The target is mitochondrial glutaredoxin-2 from Branchiostoma.

Target sequence: MAAASVRCLVKSLVSSHRVMVFSKSTCPFCMMAKDVLSEAGVPQPKVLELDHIEEGQQVQDALFELTGIRTVPNIFISGKCIGGGTDTARLYETGELQQLLTEAGVLKKQEDS

Starting minibinder sequence: PSPGMSEEEQEEMYEKILDSEEAEEALEELKKRFDDEEARAYIEEFKEFLKLVRRSRRFREQQEEMLKRFLKMLLQ

This is the structural model for those sequences.
Amino acid sequence: MAAASVRCLVKSLVSSHRVMVFSKSTCPFCMMAKDVLSEAGVPQPKVLELDHIEEGQQVQDALFELTGIRTVPNIFISGKCIGGGTDTARLYETGELQQLLTEAGVLKKQEDS
Amino acid sequence: PSPGMSEEEQEEMYEKILDSEEAEEALEELKKRFDDEEARAYIEEFKEFLKLVRRSRRFREQQEEMLKRFLKMLLQ
């Protein structure tokens, strides 16, 4: 019962926001991911802090079923999971994160050249 | 019990683990101490984090505080 309701919540959040972050306020990887997104030009993604809600473990379980990722953060761009905090950082280092954000309509193309 | 490892010796060990492939072995030993699948998954995440730290000096400098926090946990 609760699992089906939580799965709907997760699906709604990832489809309603161009950048969605499932997070815990106590996780350093979550802080890293938010910092990386800010550096990439997204200082305020949509964030759900799972340690602040009673359904947090159920949300994490639903995320694991949907993505294969058991940990937080779990990050989505335009409804597509891009991975966890280290995955996000890796994409930033390669320039791929910036490309994904541009394709999602979150970033404007660079015009300073 | 011995307080034989000073803070300087701990820092030196932190730097040694950061610069060596032996960190993965130490993390596997740490993982055996946890029964929680989520905790084990975080240790795997940290292994990937260290790989990125080794390949990018820019990233390492950005994440210096987080790196020290995790290395301290590893060496307790």

Every structure described here, and every gain, loss or tie in binding, is a computational estimate rather than a measurement.

## F49I

The F49I form of the binder is predicted to grip the target less tightly than the starting design. F49, on the binder's third helix, lies against target F29 and M32. Isoleucine keeps both neighbours and also reaches target T86, but a branched aliphatic group may cover this nonpolar patch less well than a broad ring. The starting design remains the current lead.

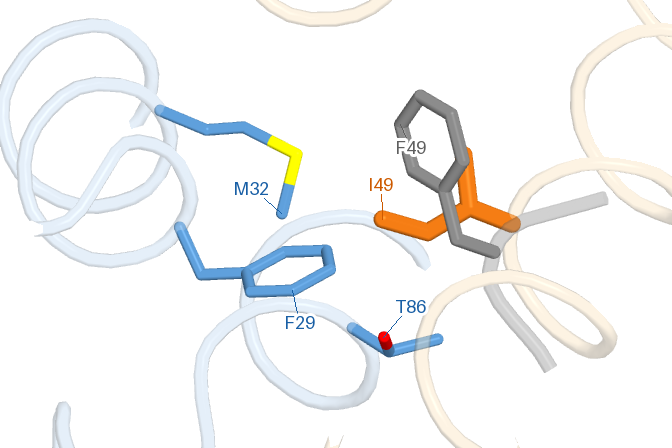
F49I beside target F29, M32 and T86, with the old side chain in gray, the new one in orange and target residues in blue. Here and below, any dashes link polar atoms that lie close in one sampled model; the text counts only contacts that most of the models share.

## Y42E

The predicted affinity of the Y42E variant, set against the current lead, comes out behind. Y42, also on helix 3, rests on target F29, T71 and V72 and forms a hydrogen bond to the V72 backbone. Glutamate only grazes F29 and T71, giving up the packing and the hydrogen bond together.

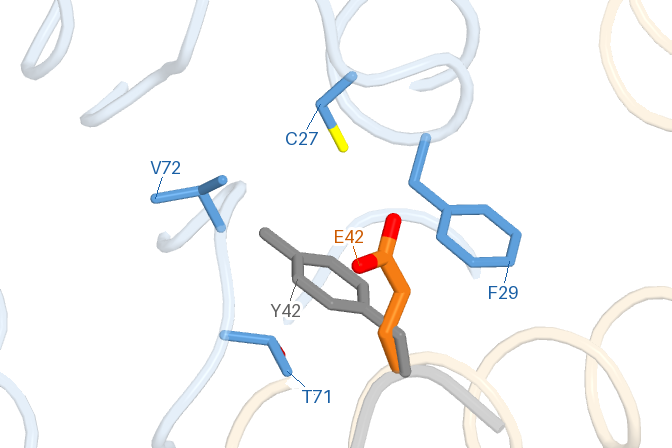
Y42E with target C27, F29, T71 and V72.

## Y42F

Y42F probably impairs binding, according to the prediction. Phenylalanine still meets target F29, but without the hydroxyl it cannot bond to the V72 backbone, and it no longer packs against T71 or V72. Binder E37 also loses its packing against target R70. The ring alone appears insufficient at this position.

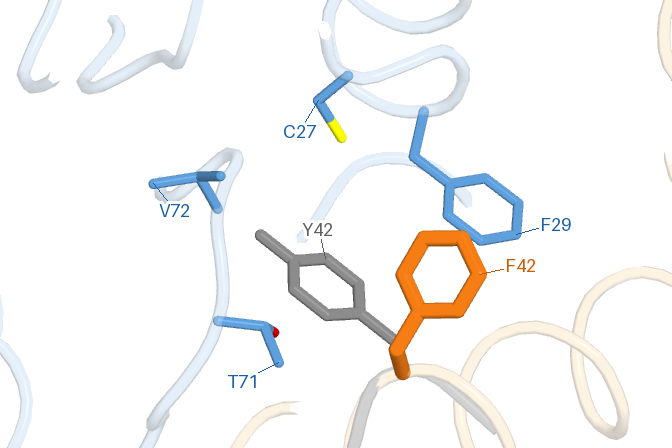
Y42F with target C27, F29, T71 and V72.

## Y14I

The Y14I form is predicted to hold the target more tightly, and it becomes the current lead. Position 14 is on helix 1, where neither side chain makes lasting contact with the target. Elsewhere, binder R58 gains a salt bridge to target E39 and packs against Y92, while binder Y42 loses its packing on target V72. An indirect adjustment of the binder's helices is plausible, though the contacts do not establish a cause.

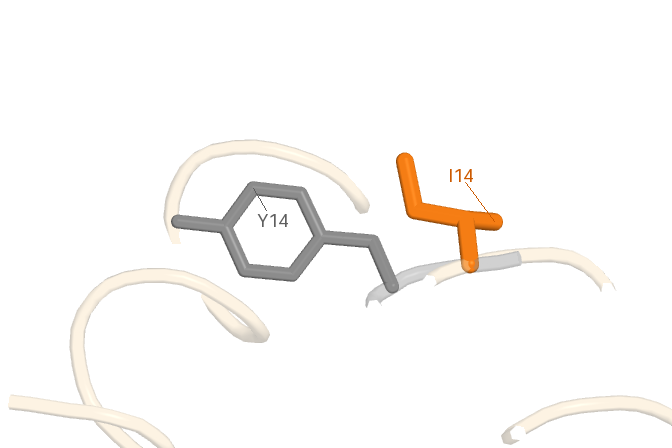
Y14I, with the old binder laid onto the new pose and no target residue near enough to draw.

## E45W

Against the current lead, the computed affinity of E45W falls far behind. E45, on helix 3, touches target F29 and forms hydrogen bonds to both the backbone and the side chain of T86. Tryptophan lies against target T86 and D87 instead, bonding to T86 only through its own backbone. New contacts along binder helix 4 apparently cannot make up for the missing carboxylate.

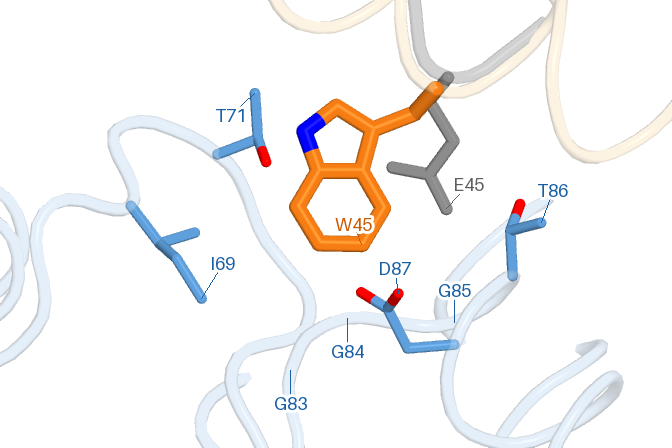
E45W among target I69, T71 and G83 through D87.

## F49N

F49N is expected to impair binding severely. Asparagine keeps contact with target F29 and adds a hydrogen bond to T86, but it loses M32. Binder F59 also comes away from target M32 and A89, suggesting that a small polar residue here unsettles the neighbouring hydrophobic packing.

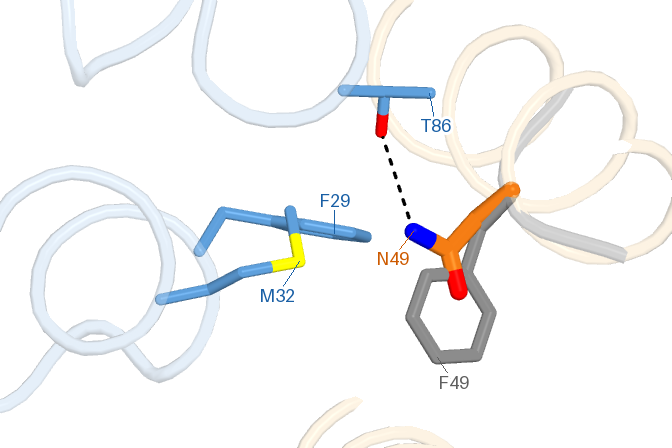
F49N beside target F29, M32 and T86.

## E45N

The E45N form has a far weaker predicted grip on the target. The shorter, neutral side chain bonds to target T71, giving up the F29 contact and leaving only a backbone link from the binder residue to target T86. The salt bridge from binder E48 to target R90 also disappears. Taken with E45W, this suggests that the site suits the reach and hydrogen-bond acceptors of glutamate.

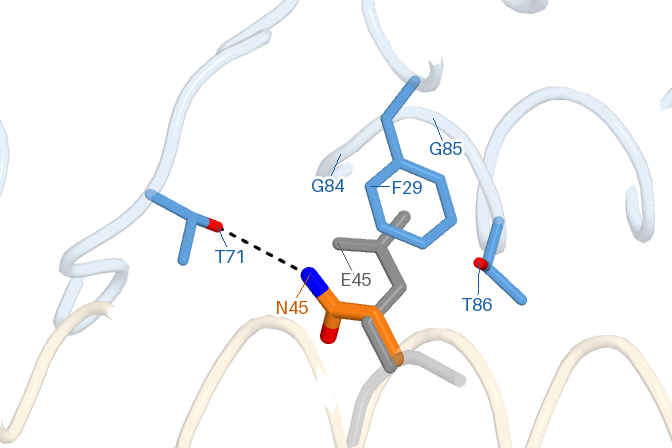
E45N with target F29, T71, G84, G85 and T86.

## E37Q/L52K/Q62N

The modelled affinity of E37Q/L52K/Q62N trails the current lead by a wide margin. On helix 3, Q37 preserves the packing against target R70. L52 lies across target A89 and R90, whereas K52 loses A89 and brings a positive charge close to that of R90. On helix 4, Q62N removes a glancing contact with target E39. Repulsion at R90, which also loses its salt bridge to binder E48, is a reasonable explanation, but the effects of the three mutations cannot be separated.

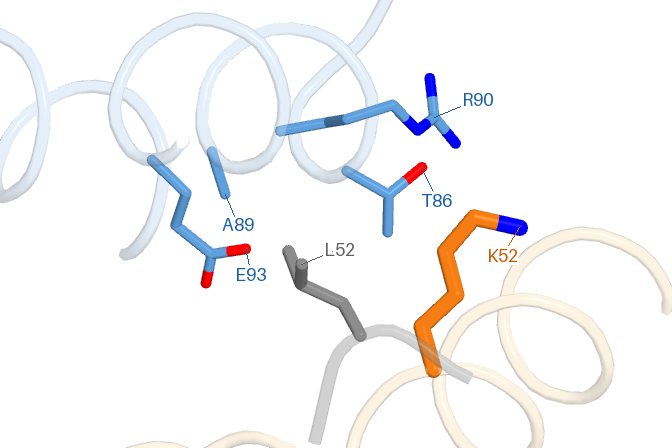
L52K beside target T86, A89, R90 and E93.

## F59Y

F59Y probably makes little difference to binding, as modelled, and is not carried forward. F59, on helix 4, sits against target M32 and A89. Tyrosine retains both and extends to E93, although binder S56 loses its hydrogen bond to that target residue. Other contacts shift in both directions, and the site seems to tolerate the hydroxyl without profiting from it.

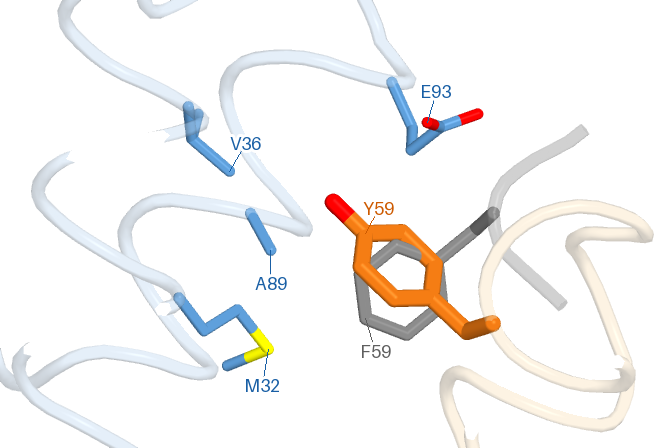
F59Y with target M32, V36, A89 and E93.

## E37W/R58Y/F59V

The E37W/R58Y/F59V form is predicted to grip the target much less tightly. W37 merely brushes target R70, against which the glutamate packs. On helix 4, Y58 lies against target Y92 and E93 but cannot reproduce the arginine's salt bridges to E39 and E93. V59 touches target E93 in place of M32 and A89. Charge pairing and nonpolar packing are lost together, so no single mutation can be blamed.

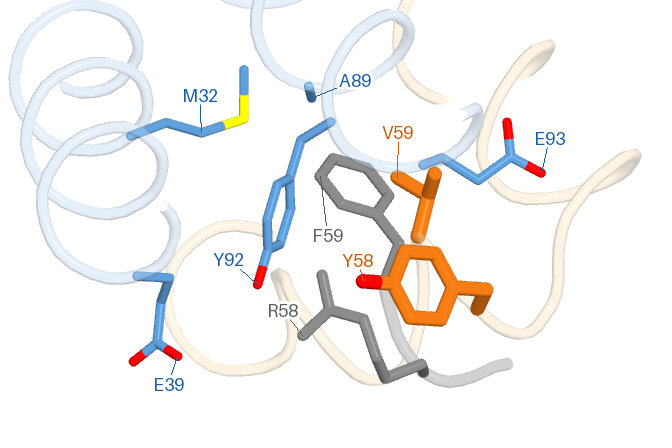
R58Y and F59V with target M32, E39, A89, Y92 and E93.

## E48I/F49Y/F59K

The computed affinity of E48I/F49Y/F59K comes out far below that of the current lead. On helix 3, I48 forfeits the salt bridge to target R90, while Y49 maintains the contacts with target F29 and M32. K59 leaves target M32 and A89 and finds no stable partner. The direct losses lie at positions 48 and 59, although this variant does not isolate any of its mutations.

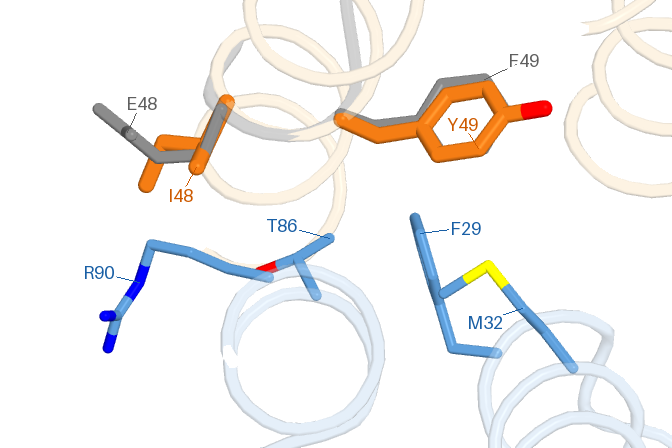
F49Y and E48I with target F29, M32, T86 and R90.

## F59D

F59D is predicted to weaken binding greatly. Aspartate makes no sustained contact with the target, and binder Q63 also loses touch with target M32. A short, charged side chain is costly to remove from water and is presumably a poor match for the nonpolar surface that phenylalanine covers at target M32 and A89.

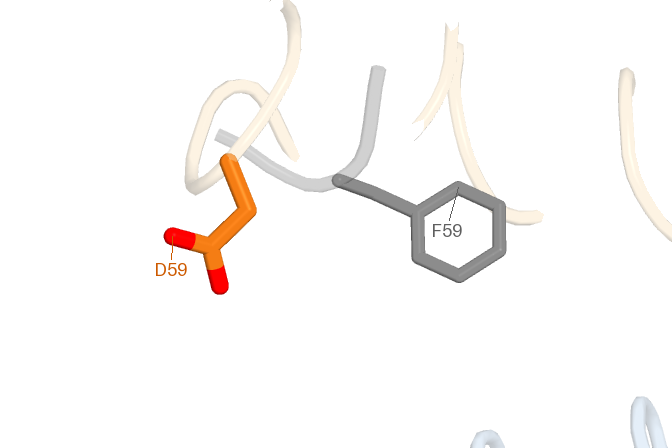
F59D, with the old binder laid onto the new pose and no target residue close enough to show.

## F49R

The F49R form is expected to hold the target far less tightly. No reliable bound arrangement emerges, so the arginine's contacts cannot be described. A likely difficulty is the introduction of a charge where phenylalanine meets the hydrophobic side chains of target F29 and M32.

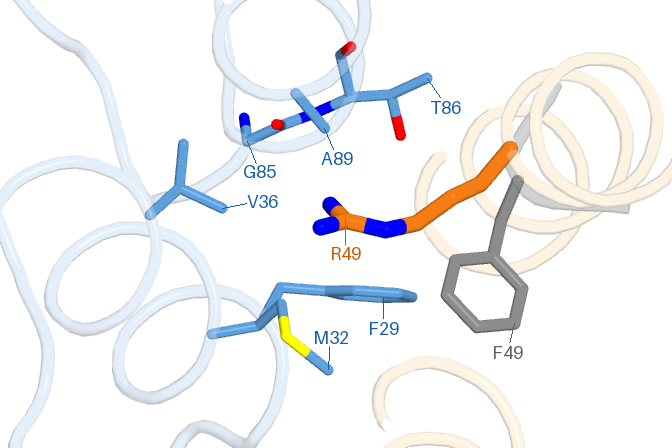
F49R with target F29, M32, V36, G85, T86 and A89.

## F49H

In predicted affinity, the F49H variant falls behind the current lead. Histidine retains target F29 and M32 and adds both packing and a hydrogen bond at T86, while binder R58 loses its contacts with target Y92 and E93. The penalty is smaller than for asparagine or arginine, perhaps because a small, polar ring can partly stand in for phenylalanine.

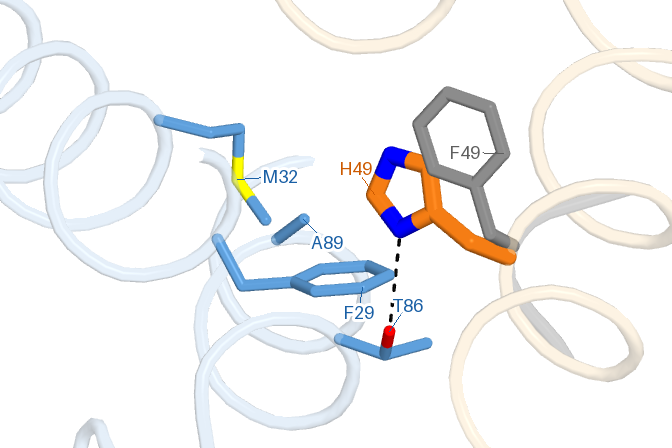
F49H beside target F29, M32, T86 and A89.

## F49Y

On its own, F49Y is predicted to improve binding, and it joins Y14I in the current lead. Tyrosine keeps a six-membered ring against target F29 and M32. On binder helix 4, F59 gains target V36, R69 gains target P28 and F70 gains target F29, while Q63 loses target M32. The same gains accompany E45W, so they do not by themselves explain the improvement. The result does suggest that the loss with E48I/F49Y/F59K arises from the other mutations or from the combination.

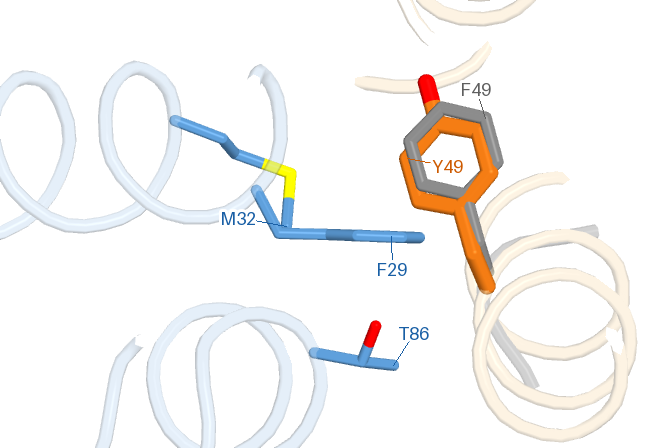
F49Y beside target F29, M32 and T86.

## F70Y

The F70Y form grips the target far less tightly in the prediction. Both the old and the new ring on helix 4 lie against target F29, and the contacts do not explain the drop. One possibility is that the added hydroxyl is buried without a hydrogen-bond partner.

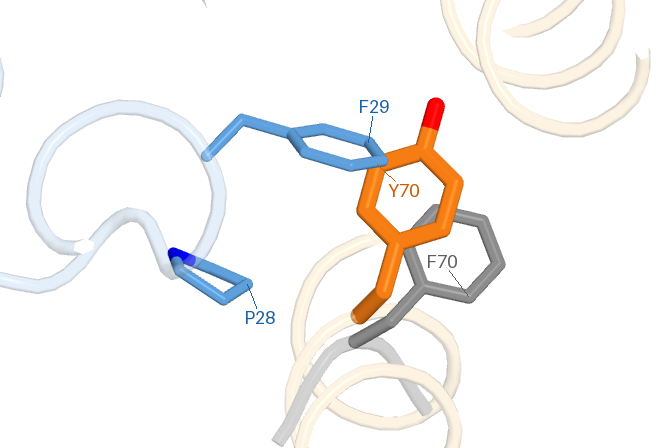
F70Y beside target P28 and F29.

## A41L/E45R/F59N

The computed affinity of A41L/E45R/F59N ends up far behind the current lead, and the variant cannot be placed on the target with confidence. A41L adds bulk on helix 3 where alanine only skims target R70 and T71. E45R reverses the charge of the group that bonds to target G85 and T86. F59N removes the ring spanning target M32, V36, A89 and E93. Earlier single mutations cast suspicion on positions 45 and 59, but the share of each change is unknown.

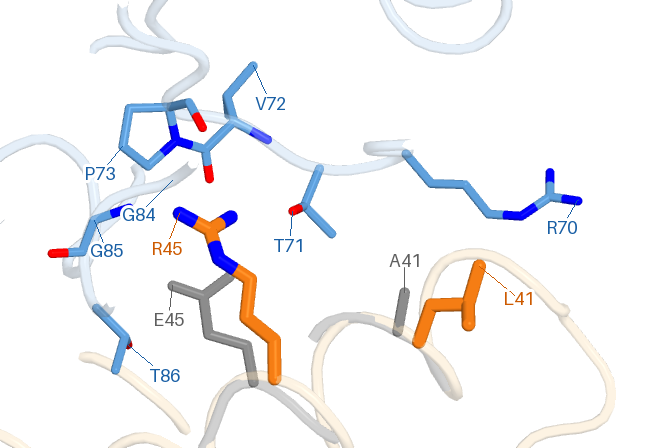
E45R and A41L, with the variant laid onto the earlier design's pose, near target R70 through P73 and G84 through T86.

## F46M/E61A/L71M

F46M/E61A/L71M probably improves binding, as computed, and all three mutations are kept. On helix 3, M46 lies against target F29, as F46 does. Positions 61 and 71, on helix 4, have no persistent target contact before or after. Flexible methionine may fit F29 better, or the other mutations may benefit the binder's own fold; the contacts do not distinguish these possibilities.

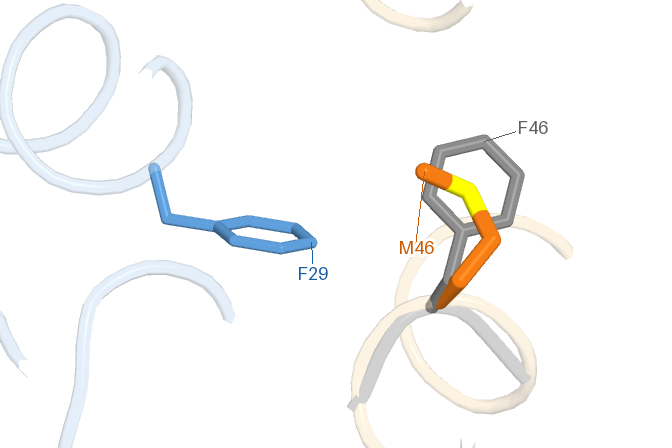
F46M beside target F29.

## The resulting design

The best design carries Y14I/F46M/F49Y/E61A/L71M. It is predicted to bind far better than the starting design, and its interface is modelled with confidence.

Final sequence: PSPGMSEEEQEEMIEKILDSEEAEEALEELKKRFDDEEARAYIEEMKEYLKLVRRSRRFRAQQEEMLKRFMKMLLQ

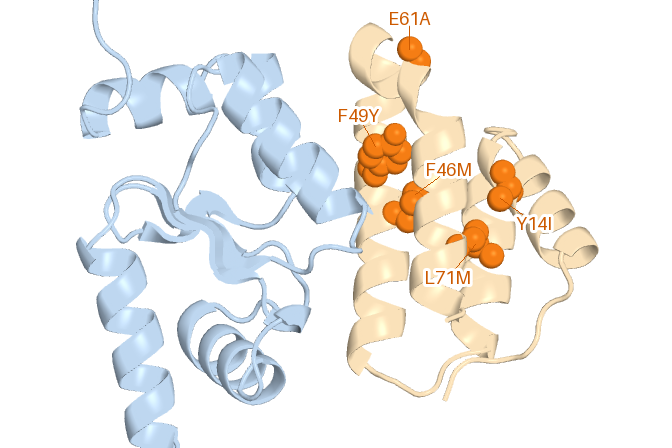
The whole final complex, with the target in pale blue, the binder in pale orange and side chains that differ from the start as orange spheres.

## What the target favors

The predictions favor a hydrophobic cover over target P28, F29 and M32, supplied by binder M46 and Y49 on helix 3 and by F59, M66, F70 and M73 on helix 4. Position 49 does best with a six-membered aromatic ring, tyrosine ahead of phenylalanine, while position 59 accepts either. The value of a hydroxyl depends on its site: position 70 strongly prefers phenylalanine to tyrosine, whereas position 42 prefers tyrosine, which bonds to the backbone of target V72.

Around this core, the favored designs keep glutamate at position 45 for its hydrogen bonds to target T86. They also pair binder E38, E48 and R58 with target K24, R90 and E39, respectively, although no variant tests these pairs alone. Positions away from the interface deserve attention too, as Y14I illustrates.

The predictions argue against charged or small polar residues at position 49, aspartate at 59, tryptophan or asparagine at 45 and, less certainly, a positive charge beside target R90. An extra hydrogen bond is a poor trade when it costs the broad aromatic contact with target F29 and M32.